The target was a bacterial transposase IS116/IS110/IS902 C-terminal domain-containing protein.

Target sequence: MQAMSDLVARRNQLLVMQTMEKNRLQILPKELVMTIKPILTVFKNQITKIENKIVALIESCPDYQAKNCILQSMKGIGKIASASIISNLPELGYMTKKQASALVGVAPMNRESGRYKGLRKIQGGRHQVRTVLYMAMMSAIQSNPVFKETYQRLVAAGKPKKVAIIACIRKMVVILNSMLRDGVMWEAPKATN

Starting minibinder sequence: MSFSGSFSEREYLKAQLVQAMSAWVKIEGIDKGSVSFDELREAFGFFSEDLVREVYERFFRPR

Predicted complex (target, then binder):
């Protein structure tokens, strides 16, 4: 069975290459833009193939599938966000609330214990985790009433957009950690009745 | 396989940031072709200003 981290890393490499090629669309003469299209099609197809392999790997591994089912039960978390969380944040479900909150990078204050970061992790991995969580939150704000309402309320209260986004991400991480810890699915709050 | 170094990590962050920013402008109801650098910097200020500016200039600034 191929390691999921290898598949995710390869997908990320292809995404970088695709983005670099898309950038060339902005600067190439119009008559040469046609040379880019076949290349973008290859990248799109290869990224899709890797994503399908990631999904298949998750479904074939009981431990990954258990986490995947719980993570995707939160509206707004899709298959790639789930796979990225499983591969980049294996400690989720085993954290305290404080640890989960700190994960998101309360940037200037994340060094309340230097030994803590040295005990468990890699600075480069935290940048990647932060980016994955931003992507998941963009989806969740659009489709999950809990996060849409939280975001809209904070913005309406005058909070800077970055503060609102981070607060939503922190809320998401704390909830996902609790769900994985307890082995429970997301339950959307009842709005009325 | 060699370690990709900081340039490789920066390129990955740029690719992900393009996707995140594209999603965010939809959330805000901002047309992608008219979003300003200041709007993106405000929302993505936890990323370095140089990174945000580079992504803005290459993928969001009108031609």
């Amino acid at each position: 069975m191929q390691a999921m981290s290898d598949l995710v890393a390869r997908r990320n490499q292809l995404l970088v290459m695709q983005t670099m090629e898309k950038n060339r669309l902005q600067i190439l003469p119009k008559e040469l833009v046609m040379t880019i299209k076949p290349i973008l099609t290859v990248f799109k197809n290869q990224i899709t193939k890797i994503e399908n392999k990631i999904v298949a790997l998750i479904e074939s591994c009981p431990d990954y599938q258990a986490k995947n089912c719980i993570l995707q039960s939160m509206k707004g978390i899709g298959k790639i966000a789930s796979a990225s969380i499983i591969s980049n944040l294996p400690e989720l479900g085993y954290m305290t609330k404080k640890q989960a909150s700190a994960l998101v990078g309360v940037a200037p204050m994340n060094r309340e214990s230097g030994r803590y970061k040295g005990l468990r992790k890699i600075q480069g991995g935290r940048h990647q985790v932060r980016t994955v969580l931003y992507m998941a939150m963009m989806s969740a704000i659009q489709s999950n009433p809990v996060f849409k309402e939280t975001y809209q309320r904070l913005v309406a209260a005058g909070k800077p957009k970055k503060v609102a986004i981070i607060a939503c991400i922190r809320k998401m991480v704390v909830i996902l950690n609790s769900m994985l810890r307890d082995g429970v699915m997301w339950e959307a709050p009842k709005a009325t009745n | 396989m060699s370690f990709s170094g900081s340039f490789s990590e920066r390129e990955y962050l740029k690719a992900q940031l393009v996707q995140a920013m594209s999603a965010w402008v939809k959330i805000e109801g901002i047309d992608k072709g008219s979003v300003s650098f200041d709007e993106l910097r405000e929302a993505f200020g936890f990323f370095s200003e140089d990174l945000v500016r580079e992504v803005y200039e290459r993928f969001f600034r009108p031609r």

All structures and changes in binding described here came from computation, not from measurement.

The first round tested Q16N, which left predicted binding about the same. In the binder's first helix, Gln16 and the shorter Asn16 both rested against target Thr131, suggesting that either amide could reach it. The starting design remained the baseline.

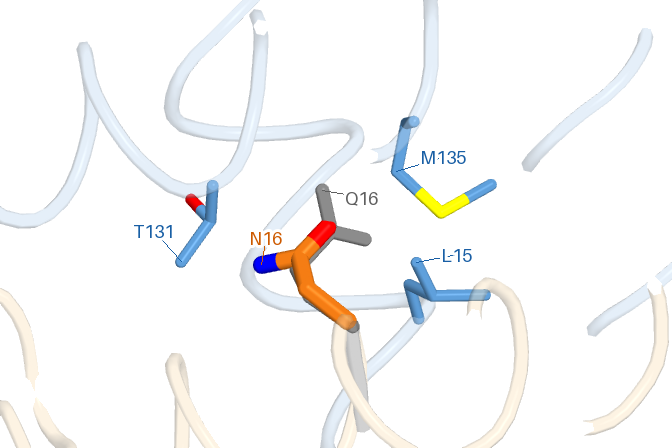
The Q16N swap near target Leu15, Thr131 and Met135, with the old side chain gray, the new one orange and target residues blue. In every panel, a dashed line is a polar contact in that particular model; the description keeps to bonds found in a majority of the models.

In round 2, R63H ranked about level with the baseline and was not kept. The binder's terminal Arg63 had only grazed target Gln26, and histidine made no lasting contact. Binder Phe46 gained contact with target Tyr134, and binder Phe47 with target Arg130 and Thr131, without evident benefit.

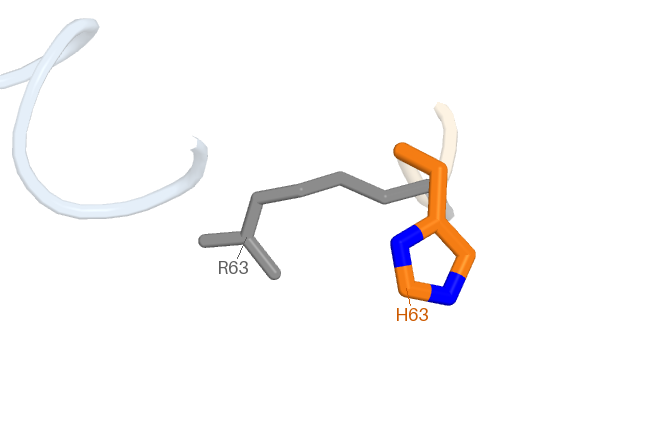
The R63H swap, with the old binder laid onto the new pose and no target residue close enough to draw.

Round 3 introduced Y12Q, and predicted binding was stronger. Tyr12, in the binder's first helix, had lain against target Asn12 and Val16, whereas glutamine hydrogen-bonded to target Gln128. Binder Phe47 also gained contact with target Thr131. A flexible polar side chain may have suited this site better than an aromatic ring. The variant became the baseline.

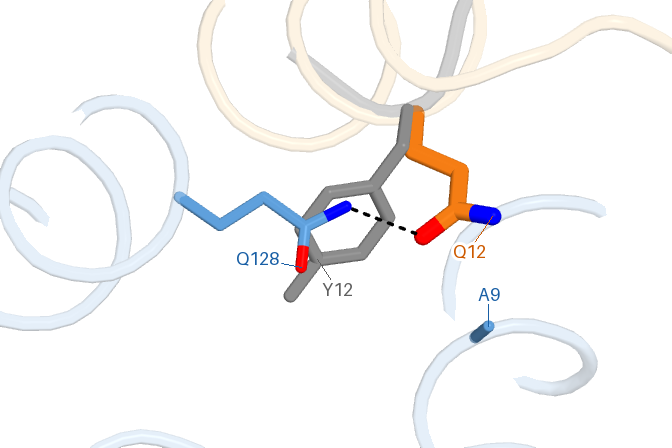
The Y12Q swap near target Ala9 and Gln128, with the old binder laid onto the new pose.

Round 4 combined L17T, Q19Y, E28Y and A43V, and ranked far lower. The variant could not be placed reliably on the target and was dropped. In the baseline, binder Leu17 touched target Thr131, binder Gln19 met target Leu15 and Met135, and binder Ala43 made only glancing contacts. Binder Glu28 formed a hydrogen bond with target Tyr151 and a salt bridge with target Lys161. Tyrosine could not have preserved that charge pair, a plausible cost, although any of the swaps could have contributed.

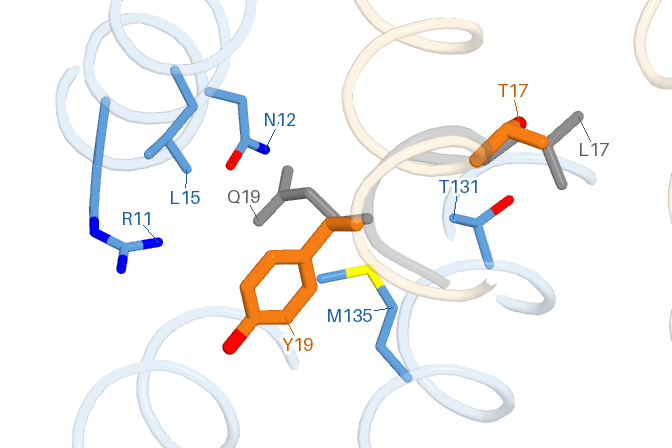
The Q19Y and L17T swaps near target Asn12, Leu15, Thr131 and Met135.

Tested alone in round 5, L17T was predicted to bind worse and was discarded. Binder Thr17 lost leucine's contact with target Thr131, and binder Ala20 lost contact with target Met135. Threonine is shorter and less favorable in a helix, so it may have loosened the local packing. This penalty was smaller than that of round 4, implicating the other swaps there too.

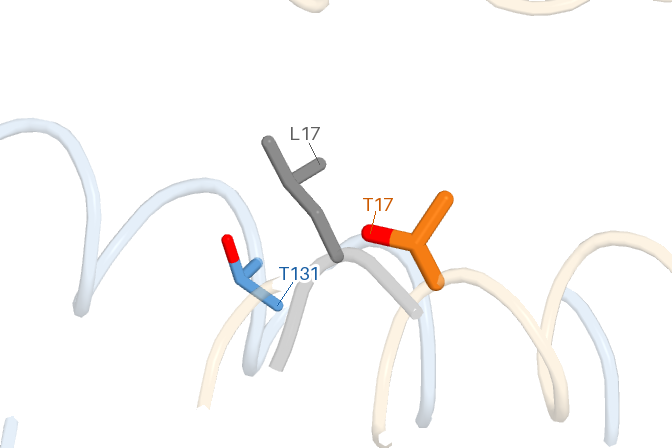
The L17T swap beside target Thr131.

With F46Y and F59K in round 6, predicted binding was far weaker, and the baseline stood. No dependable binding arrangement emerged. Binder Phe46 had contacted target Lys162 and Ile166 from a loop, while Phe59, in the binder's third helix, covered target Val16 and Met20. Burying a hydroxyl at the first site or a charge at the second could have been costly, but the two were not separated.

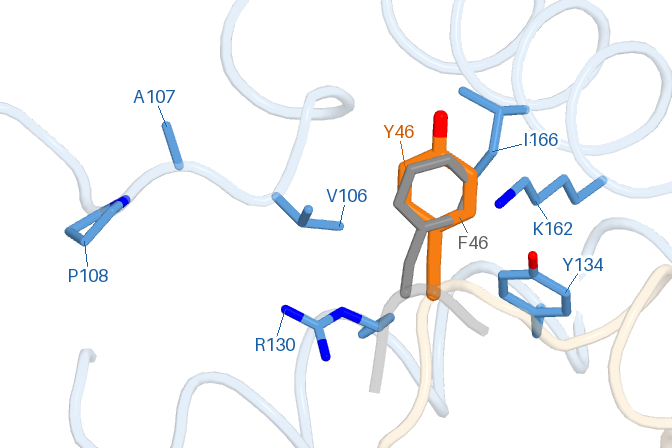
The F46Y swap among target Pro108, Arg130, Tyr134, Lys162 and Ile166.

In round 7, F46I gave a better predicted binder. Binder Ile46 settled against target Val104 and Tyr134, giving up phenylalanine's contacts with target Lys162 and Ile166 and its backbone hydrogen bond to target Arg130. A compact, branched hydrophobic side chain probably fitted this recess better than a ring. The swap was carried forward.

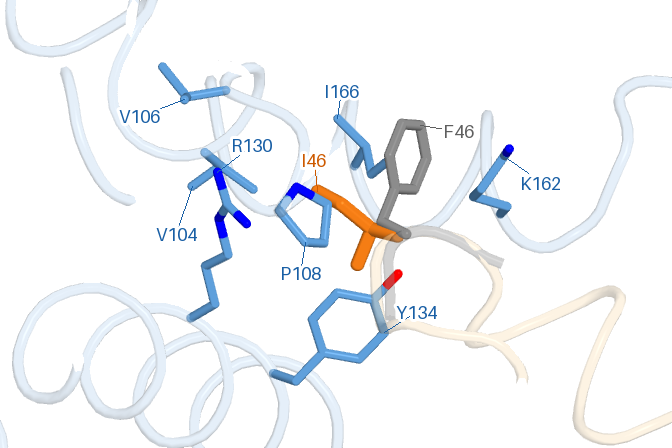
The F46I swap among target Val104, Arg130, Tyr134, Lys162 and Ile166.

Round 8 paired Q16N with E42D and ranked higher, so both entered the baseline. Binder Asn16 kept glutamine's hydrogen bond to target Thr131 and added one to target Asn12, linking two target helices. In the binder's second helix, Asp42 traded glutamate's contacts with target Pro160 and Lys161 for a backbone-to-backbone hydrogen bond with target Lys162, while binder Ala43 lost its backbone bond to target Tyr134. Because Q16N had been neutral in round 1, the gain may have depended on E42D or on the intervening swaps.

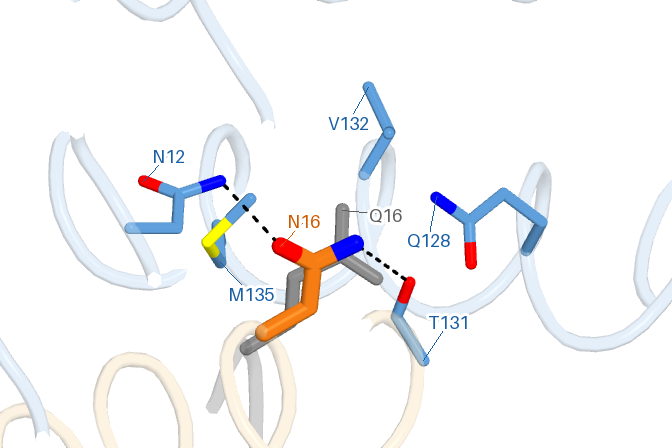
The Q16N swap near target Asn12, Gln128, Thr131 and Met135.

The round 9 swaps, Q12M and F47N, made the design far less likely to bind, by the model, and were rejected. The complex could not be modelled with confidence. Methionine lacked the amide through which binder Gln12 had bonded to target Gln128. Asparagine removed the ring of binder Phe47, which had lain against target Arg130, Thr131 and Tyr134. Either loss could have mattered.

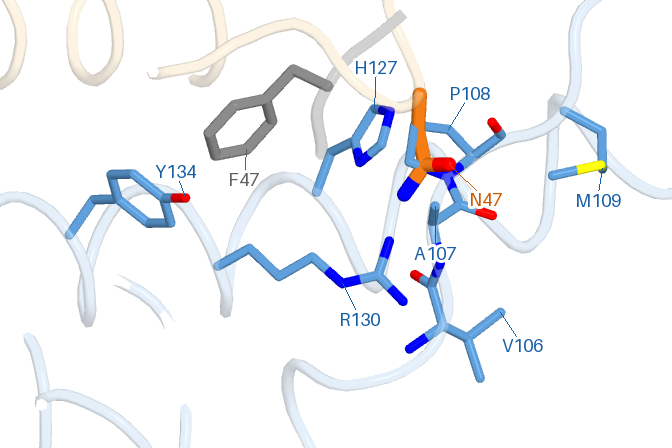
The F47N swap near target His127, Arg130 and Tyr134, with the variant laid onto the earlier design's pose.

Round 10 tried F7L, with essentially no change in predicted binding. Neither side chain at binder position 7 engaged the target consistently, which probably explained the indifference. The baseline kept Phe7.

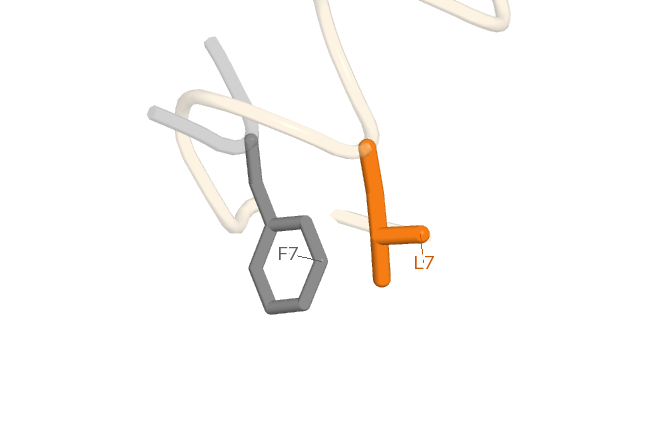
The F7L swap, with no target residue near enough to be shown.

In round 11, A15M and I46K produced a much poorer predicted binder, and neither was retained. Its position on the target was unresolved. Binder Ala15 had sat against target Asn12, where methionine might have been crowded. Binder Ile46 had nestled among target Arg130, Tyr134 and Ile166, so lysine would have brought a positive charge into a largely nonpolar site beside an arginine. Neither explanation was tested alone.

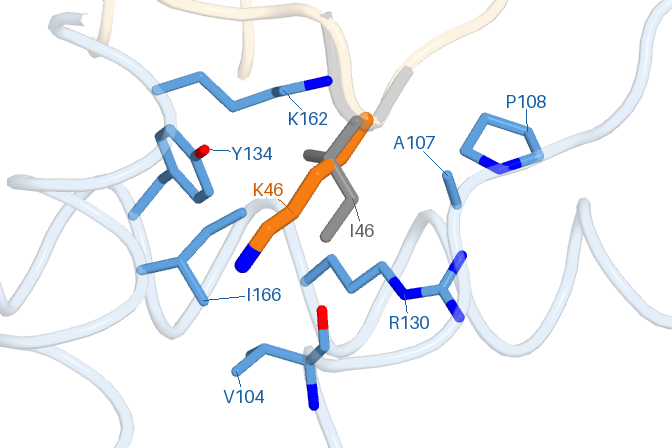
The I46K swap near target Arg130, Tyr134 and Ile166, with the variant laid onto the earlier design's pose.

Round 12 combined L13I with the reversion D42E and ranked about the same, leaving the baseline unchanged. Binder Ile13 kept leucine's contacts with target His127 and Gln128 and also reached target Thr131. Binder Glu42 preserved the backbone bond to target Lys162 and touched target Lys161. Both swaps were conservative, and the backbone bond apparently tolerated either acidic residue.

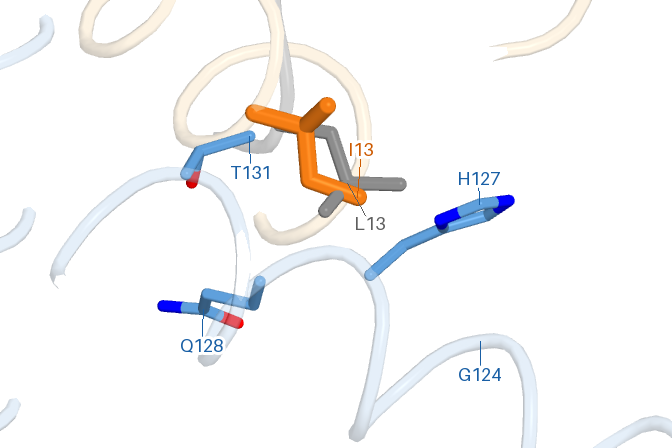
The L13I swap beside target Gly124, His127, Gln128 and Thr131.

For Q12R, F44L, F47G and L51V together in round 13, predicted binding was much weaker. No reliable complex was obtained, and the set was discarded. Binder Gln12 had contacted target Ala9 and Gln128, whereas binder Leu51 had no regular partner. Binder Phe44 and Phe47 had both leaned on target Tyr134. Removing both rings, with glycine also freeing the backbone, may have undone the loop's packing, although no swap was isolated.

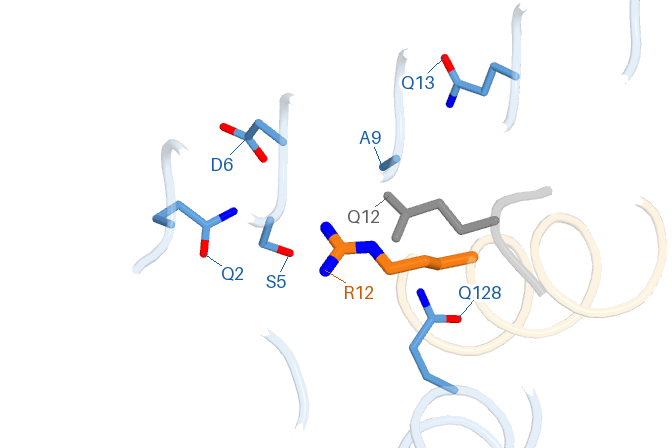
The Q12R swap near target Asp6, Ala9 and Gln128, with the variant laid onto the earlier design's pose.

Round 14 tested K32Q with F47Q, and the variant was predicted to bind far worse. It too lacked a trustworthy placement and was set aside. Binder Lys32 had merely brushed target Thr19 and Asn23, making the loss of binder Phe47 from target Arg130, Thr131 and Tyr134 the likelier cause. Rounds 9 and 13 agreed with that reading, though each also included other swaps.

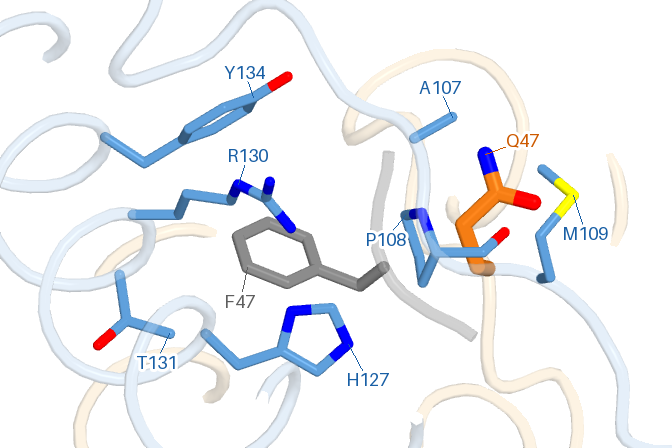
The F47Q swap near target Arg130, Thr131 and Tyr134, with the variant laid onto the earlier design's pose.

Round 15 brought together Q12R, L13I, K32Y and S48P, and predicted binding was stronger. Binder Arg12 stayed against target Ala9 and exchanged the hydrogen bond to target Gln128 for a salt bridge with target Asp6. Binder Ile13 added target Gly124 to the contacts leucine had made. In the binder loop, Pro48 met target Ile122 and His127, where serine had made no stable contact, and Ile46 gained a backbone hydrogen bond to target Arg130. Binder Tyr32 had no persistent partner.

The charge pair and a stiffer, better-packed loop were plausible contributors, but credit could not be divided. The result also suggested that Q12R alone had not caused the fall in round 13. All four swaps joined the baseline.

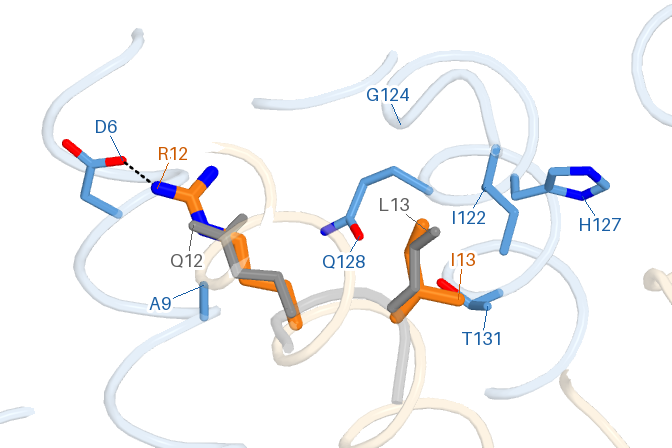
The Q12R and L13I swaps near target Asp6, Ala9, Gly124, His127 and Gln128.

In round 16, the combination of S6L, S8T, Q19K and V25L ranked far lower and was not adopted. Binder positions 6, 8 and 25 made no sustained target contact before or after. Binder Lys19 touched target Leu15 and Met135 but lost glutamine's hydrogen bond to target Asn12, and binder Ile46 lost its backbone bond to target Arg130. A positive charge near these nonpolar residues and target Arg11 may have been unfavorable, although the other swaps could have affected the binder's helix.

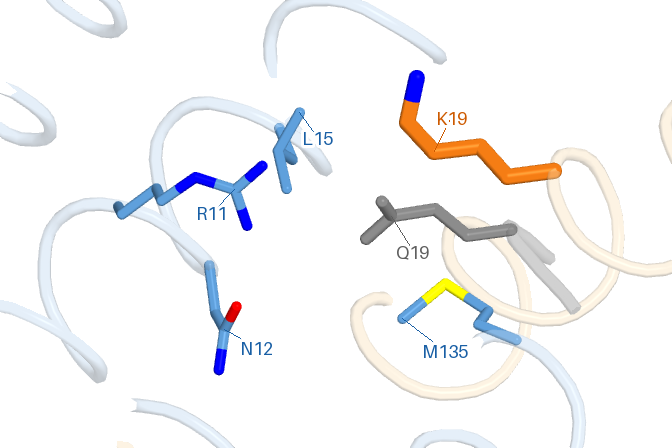
The Q19K swap near target Arg11, Asn12, Leu15 and Met135.

Round 17 paired Q19F with S22L, and predicted binding was about unchanged. Binder Phe19 replaced the hydrogen bond to target Asn12 with packing against target Asn12, Leu15 and Met135, while binder Leu22 reached target Val16. Elsewhere, binder Arg12 gained packing with target Ser5 and Asp6, but binder Leu17 and Glu28 lost theirs with target Thr131 and Lys161, respectively. Gains and losses may have cancelled, and the baseline was retained.

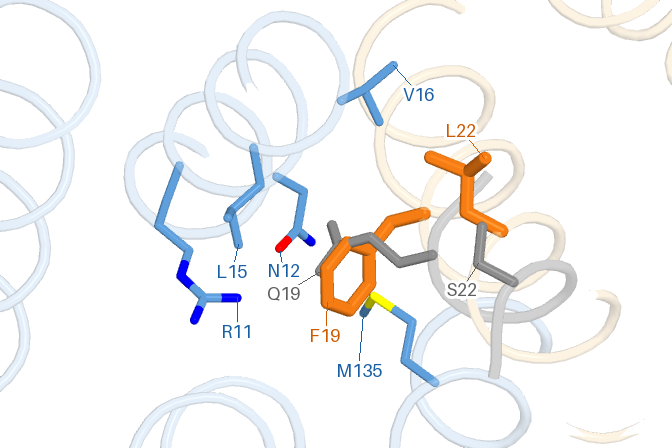
The Q19F and S22L swaps near target Asn12, Leu15, Val16 and Met135.

With M21I in round 18, the design was a poorer predicted binder, and the swap was dropped. Neither residue at binder position 21 held a target contact, yet binder Gln19 lost contact with target Met135, and binder Asp42 lost its backbone bond to target Lys162. The effect was presumably indirect, perhaps because the branched side chain altered the binder's own packing.

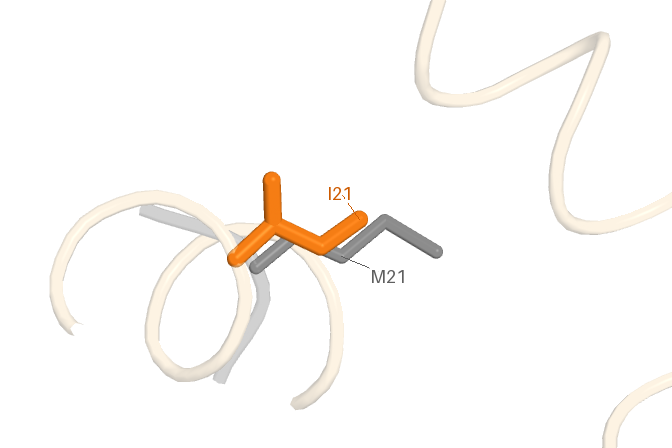
The M21I swap, with no target residue close enough to draw.

The best design overall was that of round 15, which ranked far higher than the start and had a confidently predicted interface. Relative to the starting sequence, it carried Y12R, L13I, Q16N, K32Y, E42D, F46I and S48P.

Final sequence: MSFSGSFSERERIKANLVQAMSAWVKIEGIDYGSVSFDELRDAFGIFPEDLVREVYERFFRPR

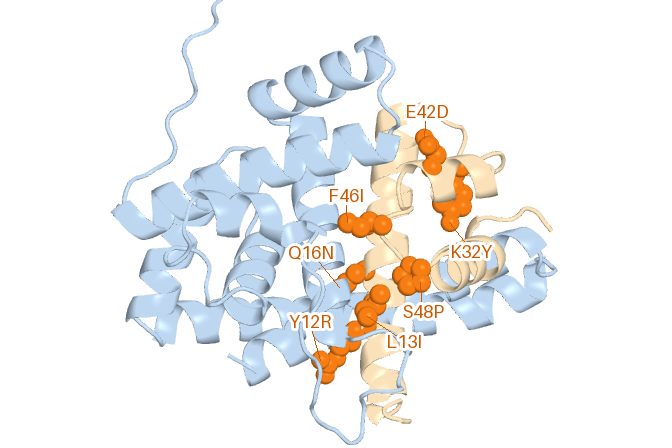
The whole final complex, with the target pale blue, the binder pale orange and side chains that differ from the start as orange spheres.

Against this target, the predictions favored a first helix combining matched polar groups with nonpolar packing. Binder position 12 suited a flexible polar residue, either glutamine reaching target Gln128 or arginine reaching target Asp6. Amides at binder positions 16 and 19 bonded to target Asn12, and aliphatic residues at binder positions 13 and 17 covered target His127, Gln128 and Thr131. Farther along, binder Trp24 and Ile27, which were never varied, lay against target Met138, while the acidic binder Glu28 engaged target Tyr151 and Lys161.

In the binder loop, the predictions favored phenylalanines at positions 44 and 47 and a compact hydrophobic residue at 46, all around target Tyr134, with proline at 48 beside target Ile122. Binder Phe59 supplied a nonpolar cover for target Val16 and Met20. Single swaps argued against threonine at binder position 17 and isoleucine at 21. Combined swaps argued, with less certainty about each, against removing the ring at binder position 47 or the acid at 28, and against placing lysine at 19, 46 or 59.